User: The target is DNA protection during starvation protein 1: MAKAPKKSSPASSAGKVPKKGGAVVAQESGSRNAPIINIGIERQDRAAIAEGLSRVLADTYTLYLTTHNFHWNVTGPHFNSLHAMFMGQYTELWGATDVLAERIRALGHYAPGSYAEFSKIATVPDVPQNPPKAMEMVRILVKGHETVSRIAREFIPVAEEAGDDPTADMLTARCTVHDQTAWMLRSLLED
The starting antibody Fv, with its heavy chain (HC) and light chain (LC) each numbered sequentially, is: VH: QVQLVQSEAEVKKPGSSVKVSCKASGGKKISKLISWVRQAPGQGLEWMGGIYLKYGAANYAQKFQGRVTITADKSTSTAYMELSSLRSEDTAVYYCARLSYKRTAKVYFFLDYWGQGTLVTVSS VL: DIQMTQSPSSLSASVGDRVTITCRASQSVLSNVNWYQQKPGKAPKLLIYAASILQSGVPSRFSGSGSGTDFTLTISSLQPEDFATYYCQQFFHIPRTFGQGTKVEIK

This is the structural model for those sequences.
Amino acid sequence: MAKAPKKSSPASSAGKVPKKGGAVVAQESGSRNAPIINIGIERQDRAAIAEGLSRVLADTYTLYLTTHNFHWNVTGPHFNSLHAMFMGQYTELWGATDVLAERIRALGHYAPGSYAEFSKIATVPDVPQNPPKAMEMVRILVKGHETVSRIAREFIPVAEEAGDDPTADMLTARCTVHDQTAWMLRSLLED
Amino acid sequence: QVQLVQSEAEVKKPGSSVKVSCKASGGKKISKLISWVRQAPGQGLEWMGGIYLKYGAANYAQKFQGRVTITADKSTSTAYMELSSLRSEDTAVYYCARLSYKRTAKVYFFLDYWGQGTLVTVSS
Amino acid sequence: DIQMTQSPSSLSASVGDRVTITCRASQSVLSNVNWYQQKPGKAPKLLIYAASILQSGVPSRFSGSGSGTDFTLTISSLQPEDFATYYCQQFFHIPRTFGQGTKVEIK
């Protein structure tokens, strides 16, 4: 005497991924059964902060790619010094992307991590198609560092008012590095 | 209720500087973010920059690079905008406004309270 | 810089008319568009933020819509106090930029 097996559907507890093709912000991660995040920052505030961090990440990654490109393509009488300087700068930017992305993860959101997503939310211009001359490379990087510093600065109050002092400290540290890097680059443009 | 009170109108000669003040008062929380917007006679609105009062950190539109300085005195809740090397095309009403945002799942910035405006006239 | 282009530049309307003003951004600004009303000799007043969210104290006859590059402000039934100039503003890219304005005049 055979009984028909009972069919069951496994419950999915993964959060819904937005399906709109427009702007993409950091999406909330975790399944229905995932432990509740209890770090003293409200869920709505964590989402707002993750959005701000995602914008800073997108600009940082764009600036990283630009600086790495300029390291490959720089020419002229200042080649040795600029080639070395750009390497130090893109290396620092590369390390910063990890710090930013992992904070987004700690706040319970997926970090954006594709060229398509970065291009939608970045405000630093994309890498120029043709390599500019060395001093124009320097001008482009000054504007890029200033842009990232300004975007990061706008989100410090958002983090502070939500009680997310660790994020506010990270953003402040990014501003310090970008402001100093912009000053050093700007000095190459002076007579 | 939040109020932004600006300094009085000024008449300036070309090549000089002007410093406009904006004092914030009222409300349950004092605004930490002040923006500056100008409007030439018969023209539209133009964003100049802003400042985060807590750190005194300012942002500027590139158009005003080297000519505008935005500062703050957090003890008096007053922001200042100084524009140097004045030209006749700098004749405008200069507004300060509070930059605000909502702490929701997304962050949207807006200028919800505005000062009365300060007319700066540049004539030779 | 991101251009915000308003249409029309001016219009004439009667009390009770439905008024529509459009604003187009030269690049996507997502939903980061604000609308302001300005009367002669007065500072601008915030009406709408985030493309569609009505500021506190603003009458419900005002509404906003759009995302990406195309945005609309609608006044469902024009009132005498609504004759003013209206500006859109993007707050996504630096520098922040305003449309050139739309003057709404009494017919």
């Amino acid at each position: 005497m055979a009984k028909a097996p009972k069919k069951s559907s496994p419950a999915s507890s993964a959060g819904k991924v937005p399906k709109k093709g427009g702007a993409v912000v950091a999406q909330e991660s975790g399944s229905r059964n995932a432990p509740i995040i209890n770090i003293g920052i409200e869920r709505q505030d964590r989402a707002a902060i993750a959005e701000g961090l995602s914008r800073v990440l997108a600009d940082t990654y764009t600036l990283y790619l630009t600086t790495h490109n300029f390291h490959w393509n720089v020419t002229g009488p200042h080649f040795n010094s600029l080639h070395a300087m750009f390497m130090g700068q893109y290396t620092e930017l590369w390390g910063a992307t990890d710090v930013l992305a992992e904070r987004i993860r700690a706040l319970g959101h997926y970090a954006p991590g594709s060229y398509a997503e970065f291009s939608k939310i970045a405000t630093v211009p994309d890498v120029p198609q043709n390599p500019p001359k060395a001093m124009e490379m320097v001008r482009i990087l000054v504007k890029g560092h200033e842009t990232v510093s300004r975007i990061a600065r706008e989100f410090i109050p958002v983090a502070e008012e939500a009680g997310d002092d660790p994020t506010a400290d990270m953003l402040t540290a990014r501003c310090t590095v970008h402001d100093q890097t912009a000053w050093m680059l700007r000095s190459l443009l002076e007579d | 209720q939040v109020q932004l009170v600006q300094s009085e109108a000024e008449v300036k000669k070309p090549g000089s500087s002007v410093k406009v003040s904006c004092k914030a008062s009222g409300g349950k929380k004092i605004s930490k973010l002040i923006s500056w917007v100008r409007q030439a006679p018969g023209q539209g609105l133009e964003w100049m920059g802003g400042i985060y009062l807590k750190y005194g950190a300012a942002n500027y539109a590139q158009k005003f690079q080297g000519r505008v300085t935005i500062t703050a005195d957090k003890s008096t809740s007053t922001a200042y905008m100084e524009l140097s090397s004045l030209r006749s095309e700098d004749t405008a009403v200069y507004y300060c406004a509070r930059l605000s945002y909502k702490r929701t799942a997304k962050v949207y910035f807006f200028l919800d309270y505005w000062g009365q405006g300060t007319l700066v006239t540049v004539s030779s | 810089d991101i251009q915000m282009t308003q249409s029309p530049s001016s219009l004439s309307a009667s009390v009770g008319d439905r008024v529509t003003i459009t604003c187009r951004a030269s690049q996507s600004v997502l939903s980061n568009v604000n609308w302001y009303q300005q009367k002669p000799g007065k500072a601008p007043k915030l009406l709408i933020y985030a493309a569609s969210i009505l500021q506190s104290g603003v009458p419900s006859r005002f509404s906003g819509s759009g995302s990406g590059t195309d945005f609309t402000l609608t006044i469902s039934s024009l009132q005498p106090e609504d004759f003013a100039t209206y500006y859109c503003q993007q707050f996504f890219h630096i520098p922040r930029t305003f449309g050139q304005g739309t003057k709404v005049e009494i017919k």

Expert: Every effect described here is judged from a predicted interface, so structures and outcomes alike are computed rather than measured.

User: What does HC Lys54His/Ala57Trp/Arg103Glu do as a first step?

Expert: The variant is expected to be a weaker binder. In the parent sequence, HC Lys54 forms a salt bridge with target Glu160, HC Ala57 grazes target Arg153, and HC Arg103 lies against target Glu161, hydrogen bonding to its backbone. The variant has no reliable pose, but removing two positive charges and adding a negative one beside these glutamates is a plausible cost.

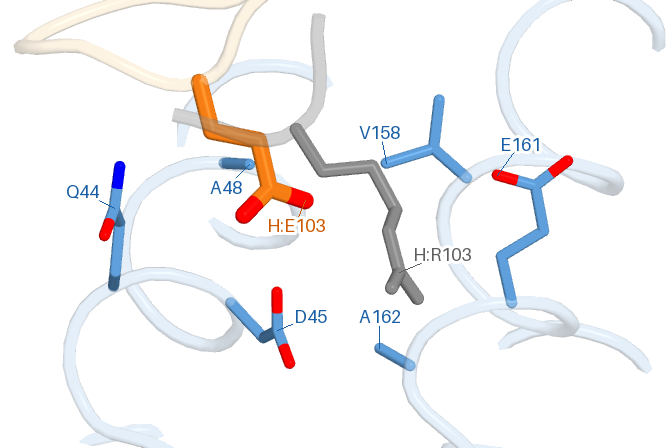
HC Arg103Glu near target Asp45, Val158 and Glu161, with the old side chain gray, the new one orange and target residues blue. The close-ups each come from a single predicted structure, whose polar contacts are dashed; the text counts only contacts that most of the models share.

User: What about HC Lys32Met with LC Ile94Thr?

Expert: This pair is computed to be unfavorable. HC Lys32 only brushes target Glu161, while LC Ile94 rests against target Arg150. The variant cannot be placed with confidence, and these modest contacts do not explain the result.

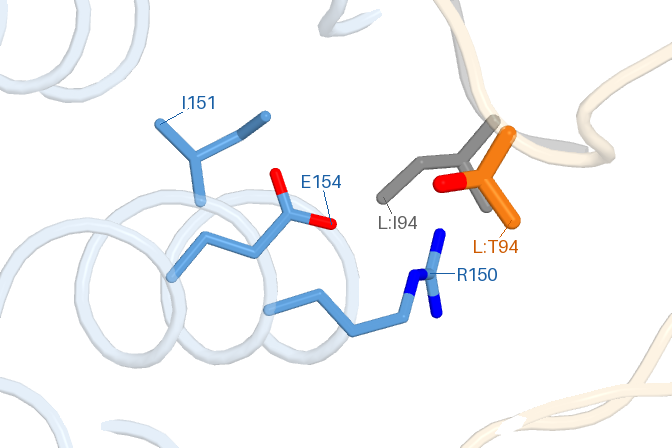
LC Ile94Thr with target Arg150, Ile151 and Glu154.

User: How does HC Asn59Val/Lys106Arg fare?

Expert: It is expected to be a weaker binder. HC Asn59 sits at the fringe of target Arg150 and Glu154, and HC Lys106 leans on target Glu51. Arginine keeps the charge, so its different shape or the loss of the polar asparagine may matter, though no dependable pose tells them apart.

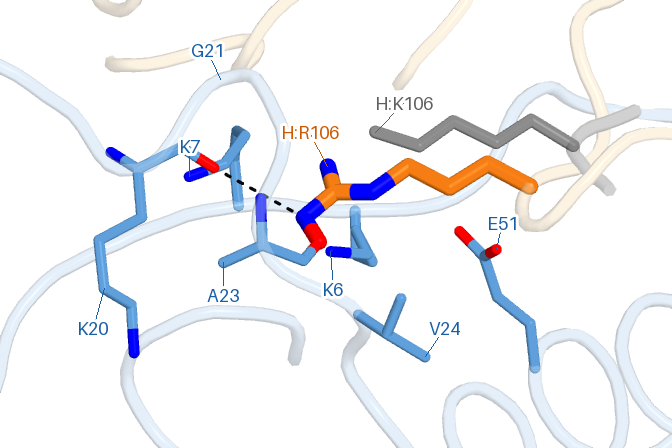
HC Lys106Arg with target residues including Ala23, Val24 and Glu51.

User: And HC Phe109Trp with LC Ile94Arg/Arg96Gln?

Expert: The combination is computed to be unfavorable, and its pose is uncertain. In the parent sequence, HC Phe109 lies against target Glu154 and Phe155, LC Ile94 contacts target Arg150, and LC Arg96 pairs with target Glu154. Glutamine cannot keep that salt bridge, and the new arginine might be repelled by target Arg150.

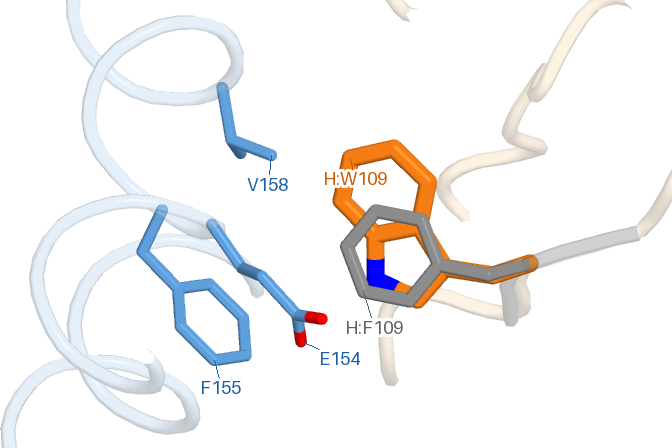
HC Phe109Trp laid onto the parent's pose, with target Glu154, Phe155 and Val158.

User: What happens with HC Ser31Lys/Tyr101Phe and LC Ile94Thr?

Expert: This design is expected to be a stronger binder and becomes the parent sequence. HC Tyr101 hydrogen bonds to target Glu161 and the backbone of Pro157, and touches Val158. Phenylalanine gives up those bonds but lies against all three residues, suggesting that the ring matters more than the hydroxyl.

LC Thr94 replaces packing against target Arg150 with a hydrogen bond to it, and HC Arg103 gains contact with target Val158. HC position 31 has no lasting target contact before or after. No single change can take the credit, especially as LC Ile94Thr also appears in the unfavorable second step.

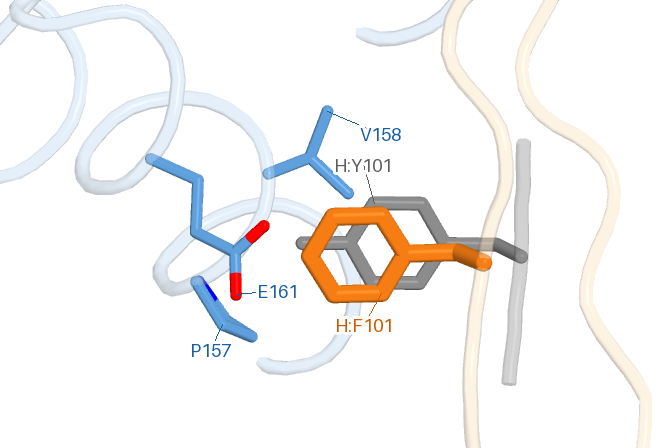
HC Tyr101Phe with target Pro157, Val158 and Glu161.

User: Where does HC Tyr52Leu/Asn59Asp/Arg103Val lead?

Expert: To what is expected to be a much weaker binder, with no trustworthy pose. HC Tyr52 covers target Pro157 and hydrogen bonds to Glu160, and HC Asn59 now rests on target Arg150. HC Arg103 forms salt bridges with target Asp45 and Glu161 while touching Val158 and Ala162. Leucine and valine can supply neither the hydrogen bond nor the salt bridges, which probably contributes.

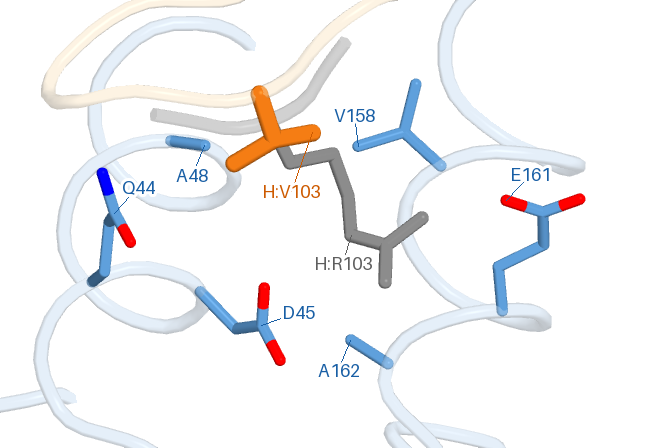
HC Arg103Val with target Asp45, Val158, Glu161 and Ala162.

User: What is the effect of HC Tyr52Trp with LC Phe92Ala?

Expert: It is computed to be unfavorable. LC Phe92 spreads across target Arg55, Ile121 and Thr123, with a backbone hydrogen bond to Arg55. Alanine could keep that bond but little of the packing, and tryptophan lacks the hydroxyl that HC Tyr52 offers target Glu160. Both explanations are inferences, since the variant's placement is unresolved.

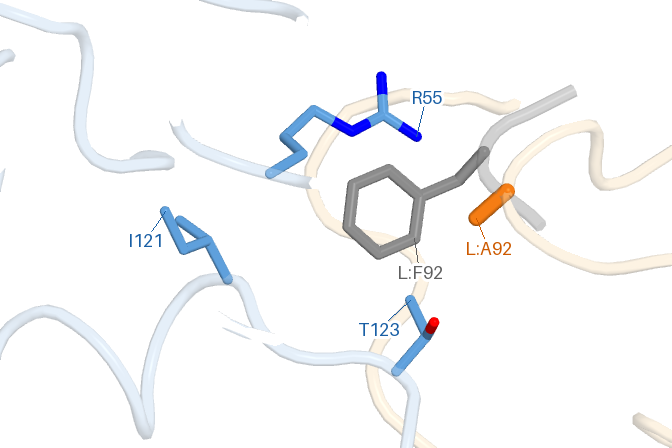
LC Phe92Ala with target Arg55, Ile121 and Thr123.

User: How about HC Tyr55Asn/Phe101Ile/Arg103His?

Expert: These changes are computed to be strongly unfavorable, and no clear pose emerges. All three positions face the same stretch of target helix: HC Tyr55 hydrogen bonds to Glu160, HC Phe101 covers Pro157, Val158 and Glu161, and HC Arg103 pairs with Glu161. The shorter replacements may not reach their partners, and a mostly neutral histidine would poorly replace arginine's salt bridges.

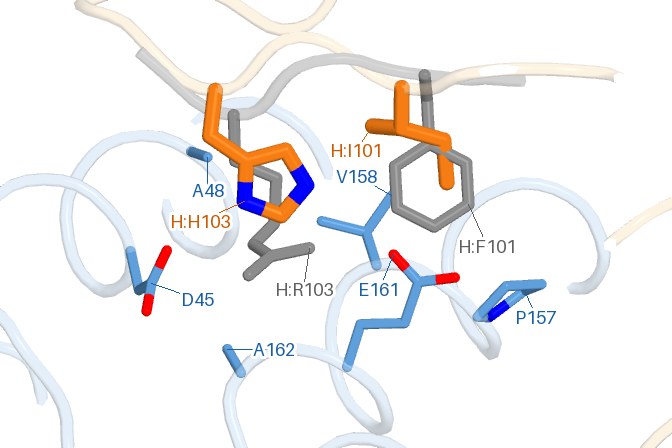
HC Phe101Ile/Arg103His with target Asp45, Pro157, Val158 and Glu161.

User: What comes of HC Leu33Phe/Asn59Thr/Lys106Ser?

Expert: A weaker binder is expected. In the parent sequence, HC Leu33 meets target Pro157, HC Asn59 meets target Arg150, and HC Lys106 extends along target Val25 and Glu51. Phenylalanine might crowd the proline and serine might fall short of the glutamate, but the modelled pose is too uncertain to say.

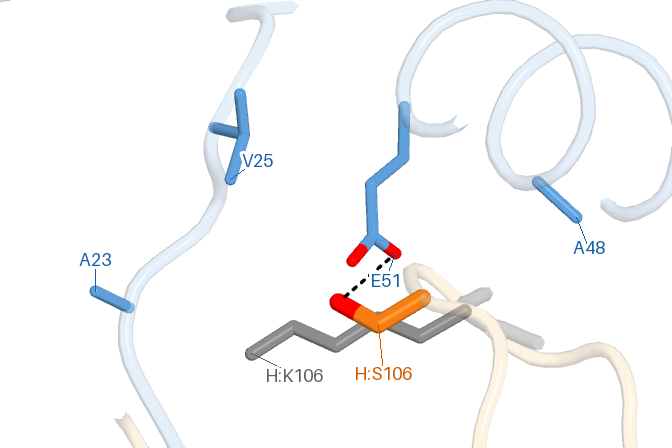
HC Lys106Ser with target Ala23, Val25, Ala48 and Glu51.

User: And HC Thr104Ile/Phe109Lys?

Expert: The result is expected to be a far weaker binder, without a settled pose. HC Thr104 hydrogen bonds to target Gln44 through its backbone, which isoleucine could in principle also do. HC Phe109 sits on target Phe155 and Val158, a hydrophobic patch that probably suits its ring better than a charged lysine.

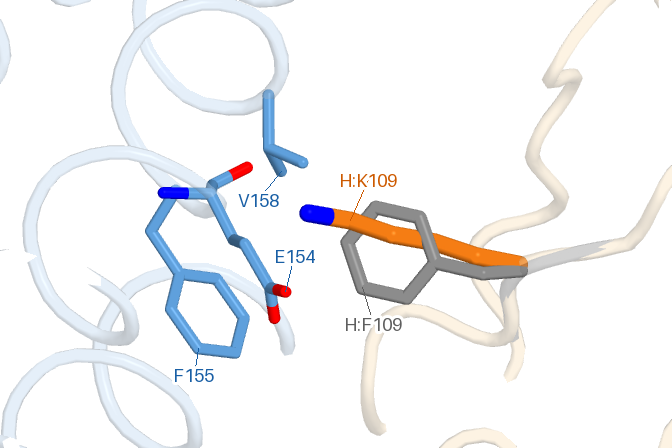
HC Phe109Lys laid onto the parent's pose, with target Glu154, Phe155 and Val158.

User: What does HC Phe101Val with LC Arg96Lys give?

Expert: This step is computed to be unfavorable. Where HC Phe101 covers target Pro157, Val158 and Glu161, valine only skims Val158. LC Lys96 retains the salt bridge to target Glu154.

The neighbors also rearrange. Target Glu161 trades its salt bridge with HC Arg103 for one with HC Lys32, and LC Thr94 moves its hydrogen bond from target Arg150 to Glu154 while settling against Arg150. The lost ring packing is a likely cost, although the two changes are not separated.

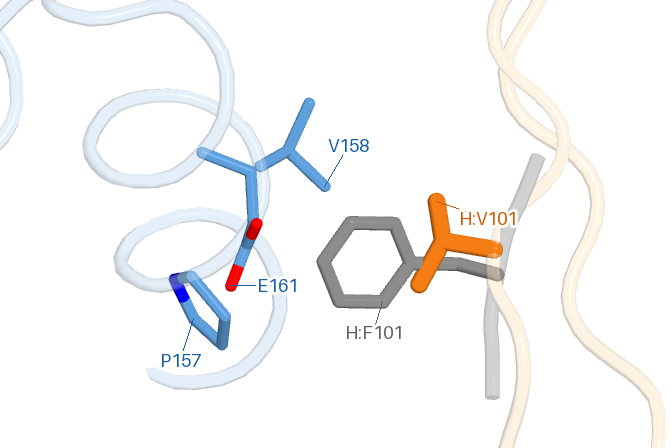
HC Phe101Val with target Pro157, Val158 and Glu161.

User: How does HC Thr104Ser/Lys106His turn out?

Expert: It is computed to be highly unfavorable, with no convincing pose. Serine could preserve the backbone bond from HC Thr104 to target Gln44, while histidine lacks the reach and steady charge of HC Lys106 beside target Val25 and Glu51. Arginine and serine at HC 106 also appear in unfavorable steps, hinting that lysine fits particularly well, but the contacts do not explain so large a drop.

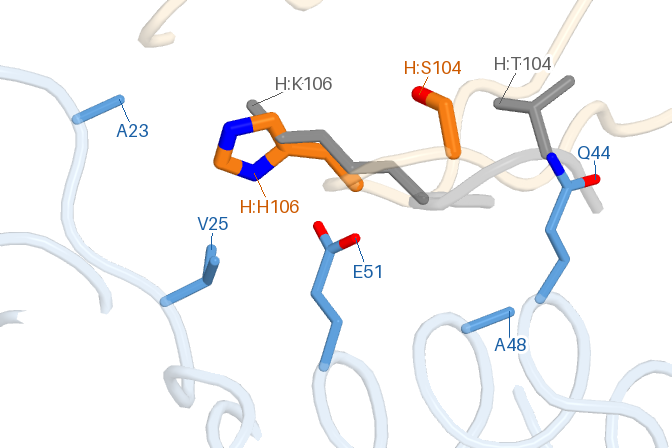
HC Thr104Ser/Lys106His with target Val25, Gln44, Ala48 and Glu51.

User: What about HC Tyr55Trp/Phe109His with LC Phe92Ser?

Expert: A much weaker binder is expected, and its position on the target is unclear. HC Tyr55 loses the hydroxyl that can bond to target Glu160. Polar side chains replace both HC Phe109, on target Phe155 and Val158, and LC Phe92, on target Arg55, Ile121 and Thr123. Disturbing three separate sites at once may account for the size of the effect.

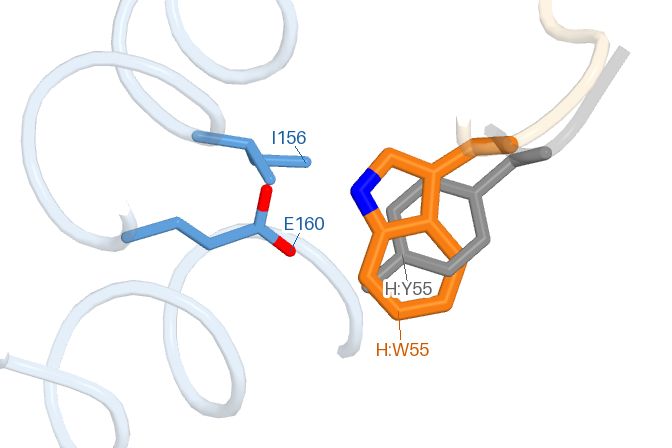
HC Tyr55Trp laid onto the parent's pose, with target Ile156 and Glu160.

User: And HC Lys32Met with LC Pro95Val?

Expert: This pair is computed to be strongly favorable, and both changes enter the parent sequence. HC position 32 has no persistent target contact with either side chain. LC Pro95 has none either, and valine just grazes target Arg150. Its neighbor LC Thr94, however, now nestles against target Arg150, Ile151 and Glu154.

Removing proline's backbone constraint may let this LC CDR3 loop settle closer to the helix. That remains an inference, because HC Lys32Met comes with it, a change also present in the unfavorable second step.

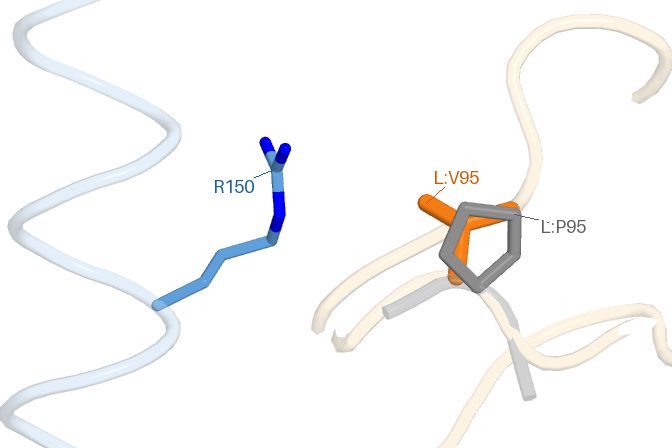
LC Pro95Val with target Arg150.

User: What follows from HC Asn59Arg with LC Ser31Thr/Val95Arg?

Expert: The variant is expected to be a far weaker binder and has no reliable pose. HC Asn59 rests on target Arg150 and LC Val95 lies at its edge, while LC Ser31 makes no regular target contact. Two new arginines beside target Arg150 could plausibly cause crowding and charge repulsion.

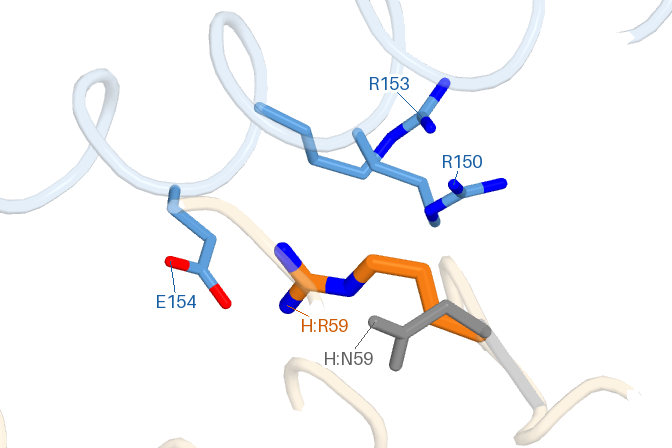
HC Asn59Arg laid onto the parent's pose, with target Arg150, Arg153 and Glu154.

User: What does HC Val107Thr with LC Ser31Asn/His93Tyr do?

Expert: A stronger binder is expected, so all three changes are kept. HC Val107 contacts target Ala48, Phe155 and Val158 and hydrogen bonds through its backbone to Glu51. Threonine, similar in shape, keeps the last three interactions and turns the Ala48 contact into a hydrogen bond to that residue's backbone.

LC Tyr93 lies against target Thr123, as histidine does, and LC position 31 still has no stable contact. HC Arg103 gains packing against target Asp45. The new hydrogen bond is a reasonable explanation, though no variant isolates it.

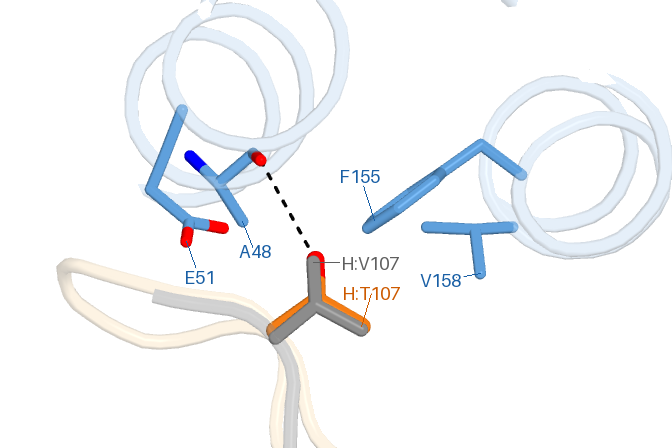
HC Val107Thr with target Ala48, Glu51, Phe155 and Val158.

User: Which design is best overall, and what does this target want from a binder?

Expert: The best carries HC Ser31Lys/Lys32Met/Tyr101Phe/Val107Thr and LC Ser31Asn/His93Tyr/Ile94Thr/Pro95Val. It has a confidently modelled interface and is expected to be a much stronger binder than the starting design.

Its sequence is: VH: QVQLVQSEAEVKKPGSSVKVSCKASGGKKIKMLISWVRQAPGQGLEWMGGIYLKYGAANYAQKFQGRVTITADKSTSTAYMELSSLRSEDTAVYYCARLSFKRTAKTYFFLDYWGQGTLVTVSS VL: DIQMTQSPSSLSASVGDRVTITCRASQSVLNNVNWYQQKPGKAPKLLIYAASILQSGVPSRFSGSGSGTDFTLTISSLQPEDFATYYCQQFFYTVRTFGQGTKVEIK

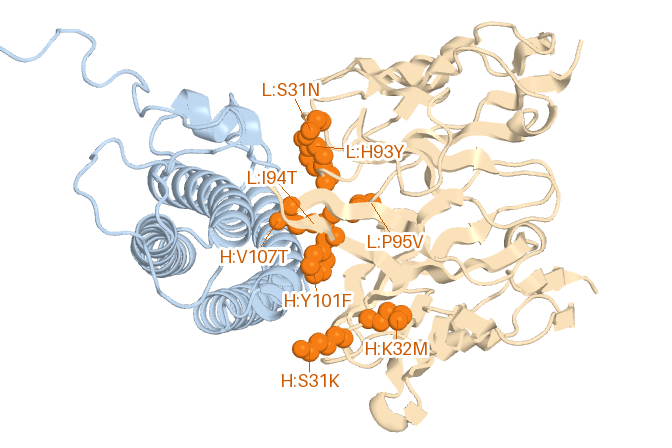
The whole final complex, with the target pale blue, the binder pale orange and side chains that differ from the start as orange spheres.

The predictions favor hydrophobic cover for the target's helical surface: HC Leu33 and Tyr52 on Pro157, HC Phe101 across Pro157 and Val158, and HC Phe109 on Phe155 and Val158. LC Phe92 likewise covers target Arg55, Ile121 and Thr123.

Around that core, they favor positive charges and hydrogen bond donors facing the target's acidic residues. HC Tyr52, Lys54 and Tyr55 meet Glu160, HC Arg103 bridges Asp45 and Glu161, HC Lys106 lies along Glu51, and LC Arg96 pairs with Glu154. Threonine combines packing with a hydrogen bond at both HC 107 and LC 94, and the latter packs more closely in designs with valine in place of proline at LC 95.

The predictions argue against replacing the interface phenylalanines with small or polar side chains, removing the positive charges that face acidic residues, or adding arginines near target Arg150. Since every step combines changes, these preferences are inferred from patterns across the designs.